# Substitutions in an antibody Fv against a LytTR family protein

The target was a putative LytTR family DNA-binding protein from *Flavihumibacter petaseus*, possibly a single domain of it.

Target sequence: MENETIMQIDQIWVRKRGSLIPVPVMAIQYISVVNQHCMIHAGEFTLQVRYNLGTLQEWLPNDVFFRVHRKYVVNAKFVTTLRRNSVNIGEMQFPLSRANRRRLFEVLSQNRIGRRRRKASKPGLGA

Starting Fv, numbered sequentially along each chain: VH: EVQLQESGPSLVKPSQTLSLTCSVTGDSIDKGSWSWIRKFPGNKLEYMGYILYNDYTFYHPSLKSRISITRDTSKNQYYLQLNSVTTEDTATYYCASSGLKVWGAGTTVTVSS VL: DIVLTQSPATLSVTPGDSVSLSCRASQSVYSNLHWYQQKSHESPRLLIKYASQRASGIPSRFSGSGSGTDFTLSINSVETEDFGMYFCQQNDEELLTFGGGTKLEIK

Folding the sequences together gives this model.
């Protein structure tokens, strides 16, 4: 039995109005881009910050947070529904390319306890 | 179709611990965020805190020393515990789903000798 | 804390009137402001999220506008079922806060 060492980043620090604000990584559900800002949706709150999405993504665990669209990064642990061309966190729906769907599906299917769907046909190894 | 319902005592004596249960049907508390809110006499709403699927919690700073929010996924329930209550804790207590979209019916708790 | 000030405290109207309810934030909350309705003996009901987005199932007579510090909930042609309390709520920071409410009552 081999356990991967889990990198524990408890929070990230972002600048808002001249102050550094801690954002608990475990609370982050998704990040979106609006008008050249990022909106960090965490817990029950939303934080507007001046960072590009790629920079924020690099600060976050890449086995949990996925770039599903050029404007969206999602936390796979909050995904409620995976559809053909989209993914949901609750009622929020995010566009999803077929390549990104395949990657996200692989992460979601590693957690068999949390899935009650029929054994979905995995994509073949085709791309 | 998501429904939340609060349960617990309607009367608590000062200095005691208030314990409430939120029972969730139509959705699993294994995902998302689950909140407690209270409404004081006079219609003032106060956000108390939340618990996430991974047990991360946030608490109102004024309550932080005496509040606890926990969950039991096997029962699909989450809980509020408020220690050392005073008459100022008399309120109607609500539980609510992610985004405060669906609220329970509320339970009125009176703190009185 | 971000303080939300709602006005008026009470608004008396006749069914069929159109009304506007105000919420002012003590600092910019951008568009992170939401509106709830609470009728007598009922729990709060989400009406508008993110300043202007109607929640699922909310009639089109409800609309929201504003950003920054000044927000408005508009009800076009009030119906008898609309009387009750209305609250604004911000989530621009982890400590969520609510306004003091506006009571919409029949004239």
């Amino acid at each position: 039995m081999e356990n991967e060492t889990i990198m524990q980043i408890d929070q990230i620090w972002v600048r808002k109005r001249g102050s550094l604000i801690p954002v608990p990584v475990m609370a982050i559900q998704y990040i979106s881009v609006v008008n050249q800002h990022c909106m960090i949706h965490a817990g029950e709150f939303t934080l507007q910050v001046r960072y590009n999405l790629g920079t924020l993504q690099e600060w976050l665990p890449n086995d949990v947070f996925f770039r599903v669209h050029r404007k969206y990064v999602v936390n796979a642990k909050f995904v409620t529904t995976l559809r053909r061309n989209s993914v949901n966190i609750g009622e929020m729906q995010f566009p999803l390319s077929r390549a990104n769907r395949r990657r996200l599906f692989e992460v979601l299917s590693q957690n068999r306890i949390g899935r009650r769907r029929r054994k979905a046909s995995k994509p073949g190894l085709g791309a | 179709e998501v429904q939340l319902q609060e349960s617990g005592p309607s009367l608590v004596k000062p200095s005691q611990t208030l314990s409430l249960t939120c029972s969730v049907t139509g959705d699993s508390i294994d995902k998302g965020s689950w909140s407690w809110i209270r409404k004081f006499p006079g219609n003032k709403l106060e956000y108390m805190g939340y618990i996430l699927y991974n047990d991360y919690t946030f608490y109102h700073p004024s309550l932080k020393s005496r509040i606890s929010i926990t969950r039991d996924t096997s029962k699909n329930q989450y809980y509020l515990q408020l220690n050392s209550v005073t008459t100022e804790d008399t309120a109607t207590y609500y539980c609510a789903s992610s985004g405060l979209k669906v609220w329970g019916a509320g339970t009125t708790v009176t703190v009185s000798s | 804390d971000i303080v939300l000030t709602q006005s008026p405290a009470t608004l008396s109207v006749t069914p069929g009137d159109s009304v506007s309810l105000s919420c002012r934030a003590s600092q910019s909350v951008y568009s992170n402001l939401h509106w709830y309705q609470q009728k007598s003996h009922e729990s709060p009901r989400l009406l508008i999220k993110y300043a202007s987005q109607r929640a699922s199932g909310i009639p089109s007579r409800f609309s929201g506008s504003g950003s920054g510090t000044d927000f408005t909930l508009s009800i076009n042609s009030v119906e008898t079922e609309d009387f009750g309390m209305y609250f604004c709520q911000q989530n621009d920071e982890e400590l969520l806060t609510f306004g003091g409410g506006t009571k919409l009552e029949i004239k």

Every structure and every effect on binding described here was computed, not measured in an experiment.

## Round 1: VL D92S

VL D92S was expected to leave binding about as it was. D92 had held target K16 through a salt bridge and a backbone hydrogen bond, whereas serine only grazed it. VL Y30 gained contact with K16, perhaps compensating, while VH N54 lost its packing against target M26. The starting Fv remained the working design.

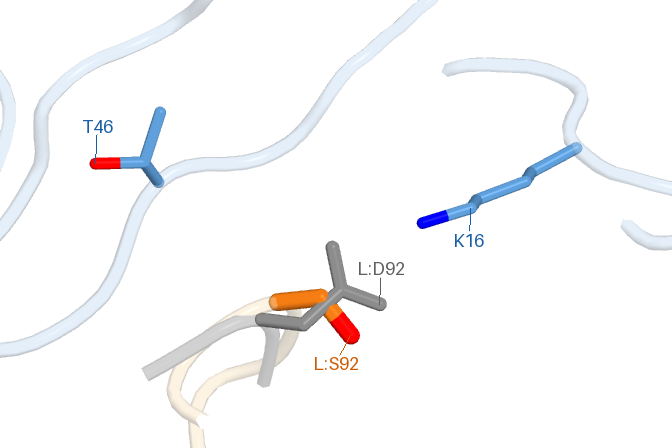
VL D92S beside target K16 and T46, with the old side chain in gray, the new one in orange and target residues in blue. Dashes in these pictures mark polar contacts in a single prediction; the text counts only contacts that most of the models share.

## Round 2: VH S33G and G99M

The binder was changed by VH S33G and G99M, with no net effect predicted. Glycine at 33 gave up serine's hydrogen bond and packing with target E44. Methionine at 99 kept the bond to E44, which came from the backbone and needed no particular side chain. Neither substitution was kept.

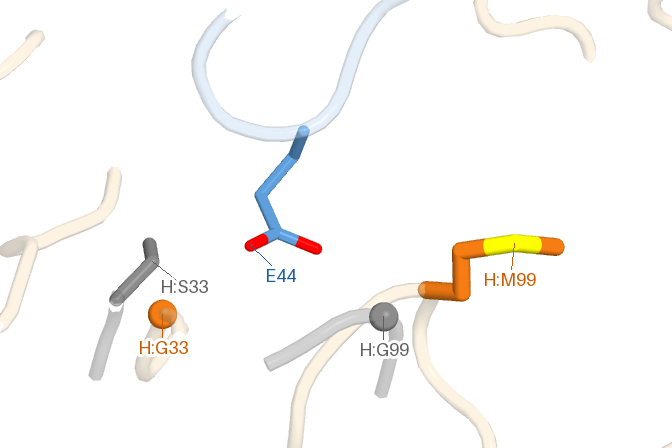
VH S33G and G99M with target E44.

## Round 3: VH Y50V

Predicted binding after VH Y50V was on par with that of the working design. Tyrosine had rested against target G43 and E44, while the shorter valine scarcely reached E44. The ring therefore seemed dispensable here, though tyrosine stayed.

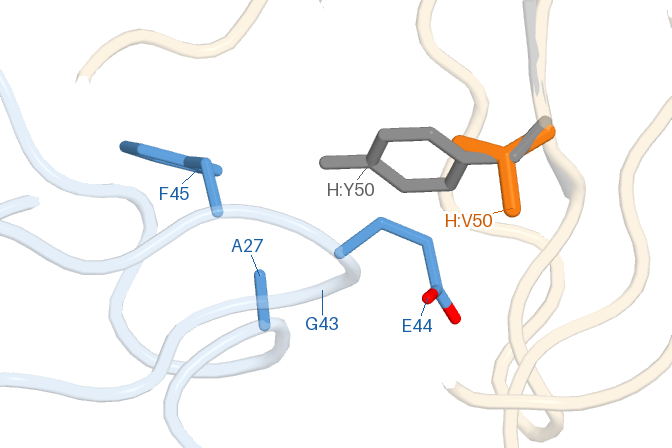
VH Y50V near target A27, G43, E44 and F45.

## Round 4: VH S35G and VL D92Y

For VH S35G with VL D92Y, modelled binding deteriorated. Glycine removed a faint contact with target E44. Tyrosine hydrogen-bonded to target K16 and lay against K16 and L47, but formed no salt bridge. Since serine had been tolerated at VL 92, lost charge alone was an unlikely explanation. Tyrosine's bulk or glycine's flexibility might have mattered, and both were discarded.

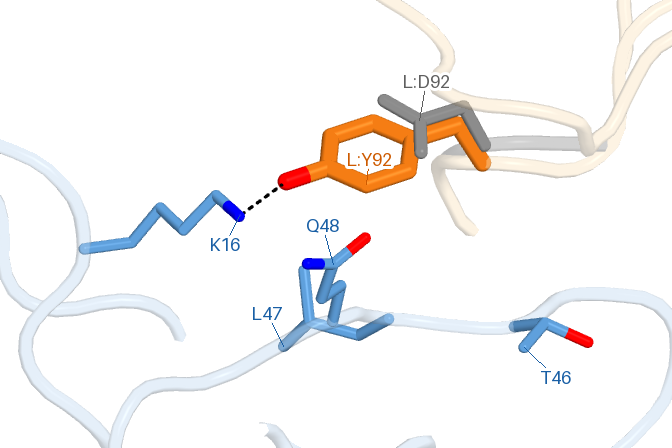
VL D92Y among target K16, T46, L47 and Q48.

## Round 5: VH S33N and VL Y50W

With VH S33N and VL Y50W, the modelled binder appeared to hold the target just as tightly. Asparagine kept the hydrogen bond to target E44, and its longer amide also bonded to Q29 and the G43 backbone. Tryptophan replaced tyrosine's hydrogen bond to target T46 with packing. The effects may have cancelled, or both been small, and the pair was not adopted.

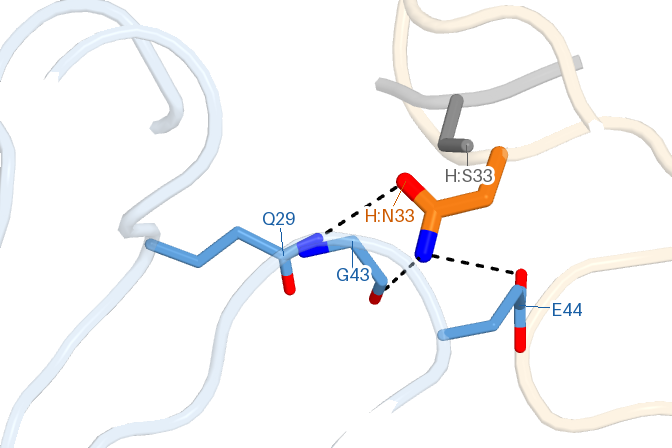
VH S33N with target Q29, G43 and E44.

## Round 6: VH Y50G, VH Y56F and VL Y30F

VH Y50G, VH Y56F and VL Y30F were together expected to weaken binding. Glycine left target G43 and E44 without their neighbor at VH 50. F56 still met target P24 but lost A27, while F30 preserved the contact with target Q48. Reduced VH packing was a plausible cause, and the set was dropped.

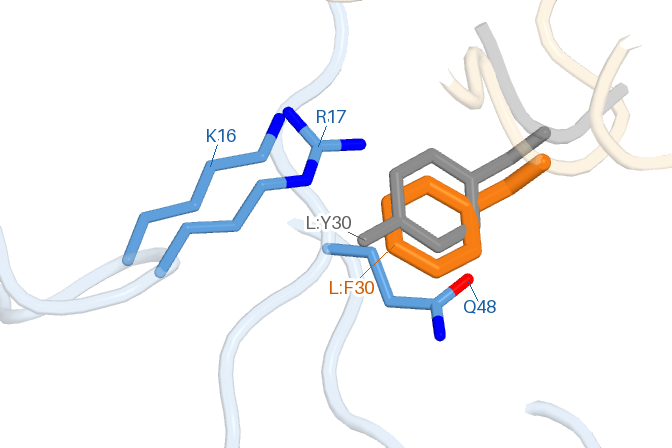
VL Y30F near target K16, R17 and Q48.

## Round 7: VH N54D and VL Y30F

Introducing VH N54D and VL Y30F brought no net change in predicted binding. Aspartate stayed against target M26 but, lacking an amide donor, lost the hydrogen bond to its backbone. VH Y53 picked up a bond to that backbone, and VH K31 one to the backbone of target K77, possibly offsetting the loss. F30 again met target Q48, showing that this contact needed no hydroxyl. The working design stood.

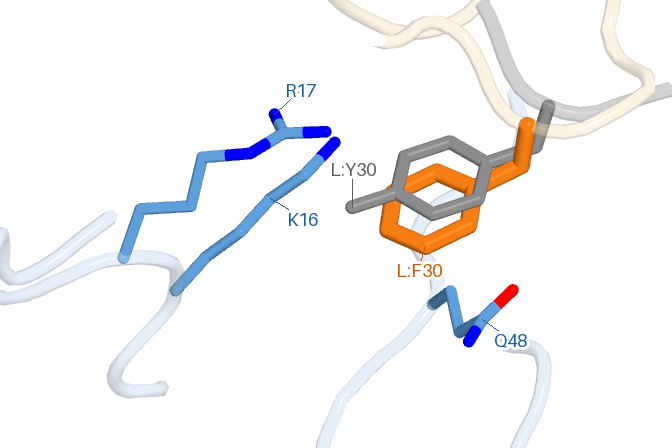
VL Y30F with target K16, R17 and Q48.

## Round 8: VL N32I, N91S and E93I

Computed binding after VL N32I, N91S and E93I roughly matched that of the working design. I32 retained packing against target T46 but lost the hydrogen bond to its backbone. S91 kept the backbone-to-backbone bond with T46, while giving up contact with target F45 and a bond to the E44 backbone. Position 93 only brushed F45 either way, and VL D92 lost its backbone bond to target K16. The contacts did not explain why these losses were tolerated, and nothing was carried forward.

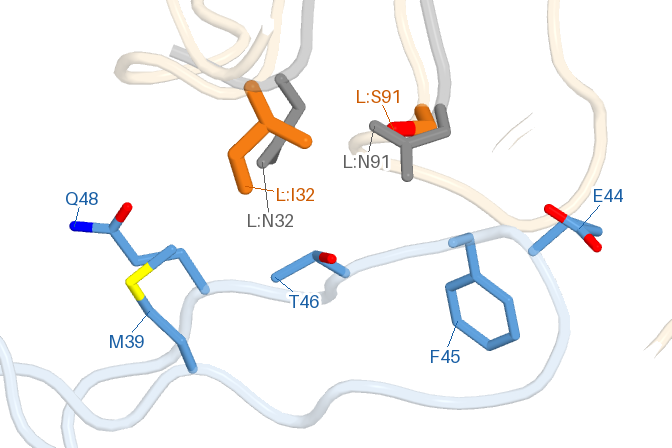
VL N32I and N91S near target M39, E44, F45, T46 and Q48.

## Round 9: VH Y50F, L52F and Y53W

Under VH Y50F, L52F and Y53W, predicted binding declined. F50 added target F45 to its contacts, and F52 reached beyond target A27 and G43 to Q29 and F78. W53 kept target F78 but lost K77. More contacts did not mean a better fit, perhaps because the larger rings crowded the loop. The set was rejected.

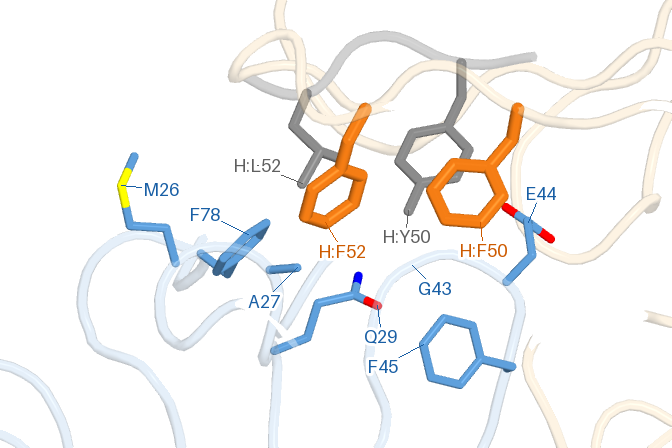
VH Y50F and L52F among target M26, A27, Q29, G43, E44, F45 and F78.

## Round 10: VH Y50N, VH L52I and VL E94V

With VH Y50N, VH L52I and VL E94V, the modelled binder appeared to grip less tightly. N50 and I52 both lost target G43, and VH N54 lost its bond to the target M26 backbone. V94 still lay against target F45, and VL Y50 gained packing with target T46. Because G43 lacks a side chain, covering it may depend on closely fitting neighbors. None of the substitutions was retained.

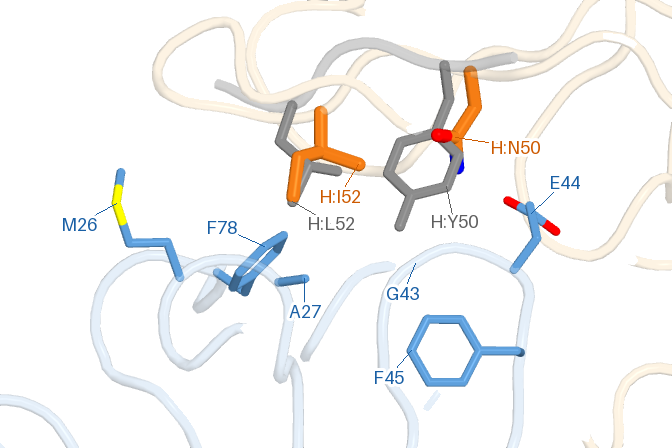
VH Y50N and L52I near target M26, A27, G43, E44, F45 and F78.

## Round 11: VH Y50R and VL Y50N

VH Y50R with VL Y50N was expected to weaken binding. Arginine touched target E44 without forming a salt bridge, and lost G43. The short VL asparagine lost target T46 altogether, although VL Y30 gained contact with target K16. Placing opposite charges together had not been enough to pair them, and the working design was unchanged.

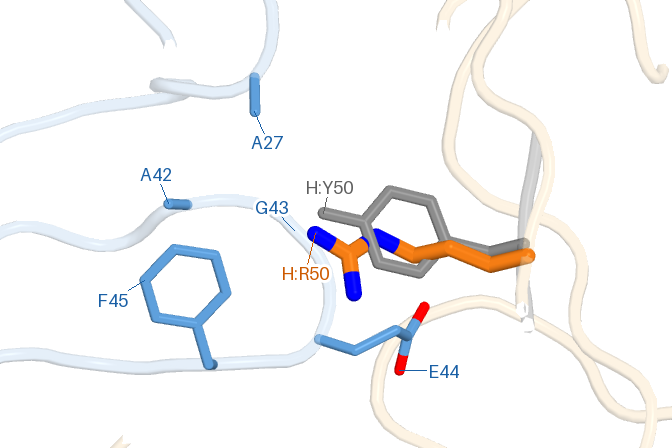
VH Y50R near target A27, A42, G43, E44 and F45.

## Round 12: VH Y53L

The binder was changed by VH Y53L, and the predicted result was enhanced binding. Tyrosine had leaned on K77 and F78 in a target helix, whereas leucine engaged only F78. Tryptophan had made that same lone contact in round 9, so shape may have mattered: a compact aliphatic side chain perhaps sat more comfortably against the ring. Y53L entered the working design.

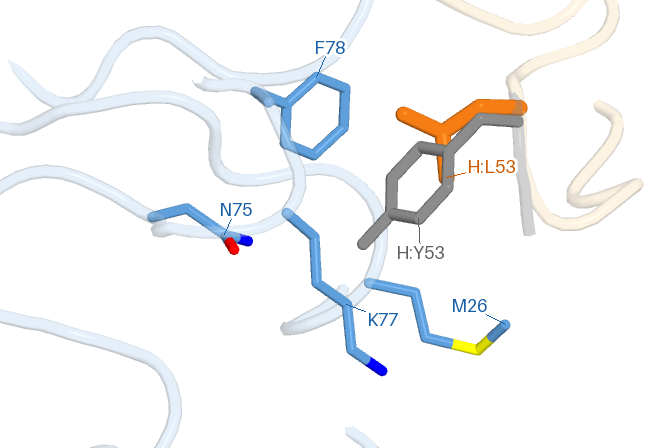
VH Y53L beside target M26, N75, K77 and F78.

## Round 13: VL S28L, N91Q and L96M

Predicted binding after VL S28L, N91Q and L96M was worse than that of the working design. Position 28 exchanged a backbone hydrogen bond to target R17 for packing. Q91 kept the backbone pairing with target T46 but lost its links to E44 and F45, while M96 touched both. Serine at 91 had lost the same links without a net cost, so those losses alone did not explain the decline. The set was dropped.

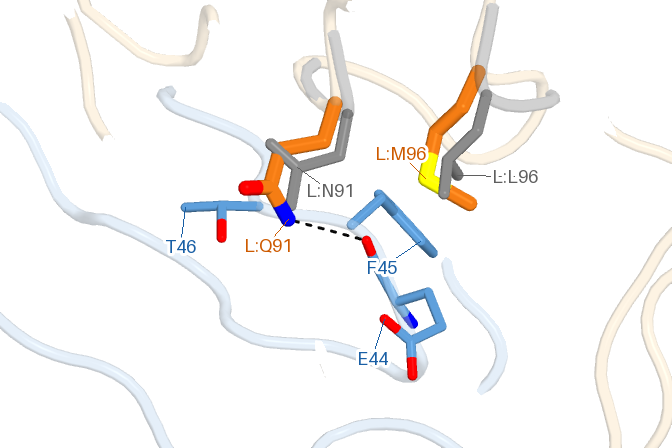
VL N91Q and L96M with target E44, F45 and T46.

## Round 14: VL Y30E and D92S

For VL Y30E with D92S, computed binding improved. Glutamate kept the contact with target Q48 and formed salt bridges with target K16 and R17, taking over those that D92 had made in the working design. S92 only skimmed target T46 and L47, and VL N32 lost its packing against T46.

D92S alone had been neutral in round 1, which pointed to Y30E, although it was never tried alone. Position 30 may have presented the negative charge at a better angle. Both substitutions were kept.

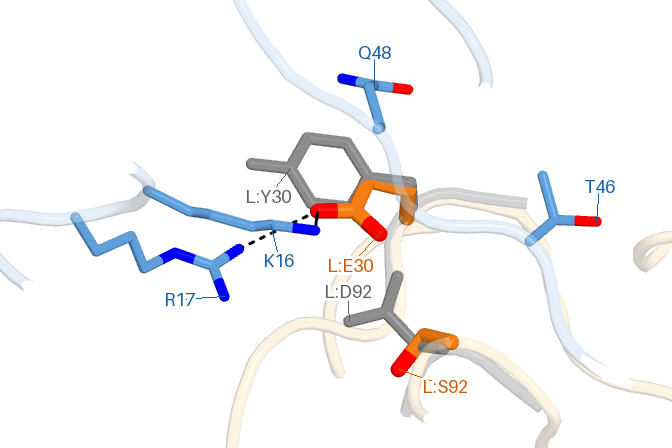
VL Y30E and D92S with target K16, R17, T46 and Q48.

## Round 15: VH G32N, VH F58G and VL L95H

With VH G32N, VH F58G and VL L95H, the modelled binder appeared to bind more tightly. None of these positions contacted the target consistently, before or after. Elsewhere, VH N54 gained packing against target F78, and VH S33 lost its packing against target E44. The loops may have shifted, but the contacts did not establish a cause. All three were adopted.

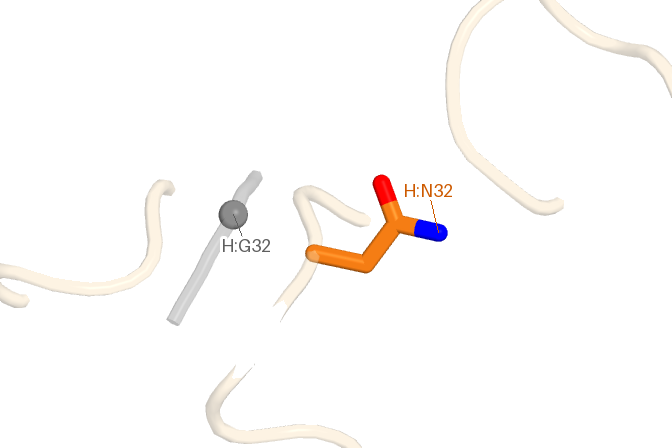
VH G32N, with no target residue close enough to be drawn.

## The final design and what the target wants

The best design carried VH G32N, Y53L and F58G with VL Y30E, D92S and L95H. It had a confidently modelled interface and was predicted to bind far better than the start.

Final Fv: VH: EVQLQESGPSLVKPSQTLSLTCSVTGDSIDKNSWSWIRKFPGNKLEYMGYILLNDYTGYHPSLKSRISITRDTSKNQYYLQLNSVTTEDTATYYCASSGLKVWGAGTTVTVSS VL: DIVLTQSPATLSVTPGDSVSLSCRASQSVESNLHWYQQKSHESPRLLIKYASQRASGIPSRFSGSGSGTDFTLSINSVETEDFGMYFCQQNSEEHLTFGGGTKLEIK

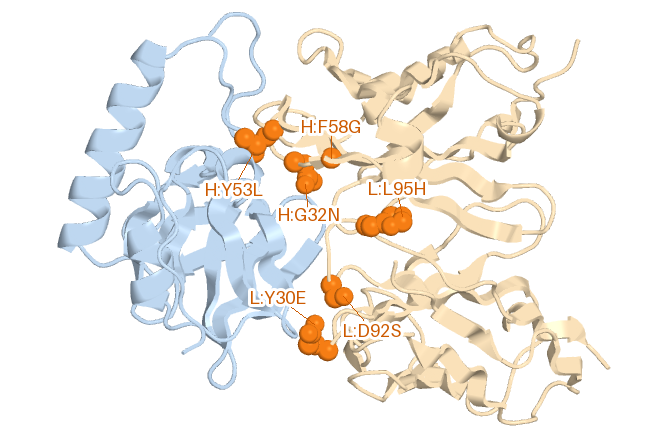
The final complex, with the target in pale blue, the binder in pale orange and the side chains that differ from the start as orange spheres.

The predictions favored an acidic side chain facing target K16 and R17, best supplied by VL E30 alongside a small serine at VL 92. Near target F78 they favored leucine over tyrosine at VH 53, with VH L52, N54 and Y56 covering the rest of the patch formed by P24, M26, A27 and F78.

At the center, target E44 took hydrogen bonds from VH S33, S98 and the G99 backbone, with VH Y50 and VL L96 against it. VL N32 and N91 bonded to the backbone of the target's E44–T46 stretch, VL E94 lay against F45, and VH K101 paired with target E91. Small polar groups suited this center, though several could be replaced without a net predicted cost.

The predictions disfavored combinations that enlarged VH 52 and 53 to bulkier aromatics, stripped packing from several VH loop positions at once, or put tyrosine at VL 92 or glutamine at VL 91. Each warning came from grouped substitutions, so it applies more firmly to the combination than to any one residue.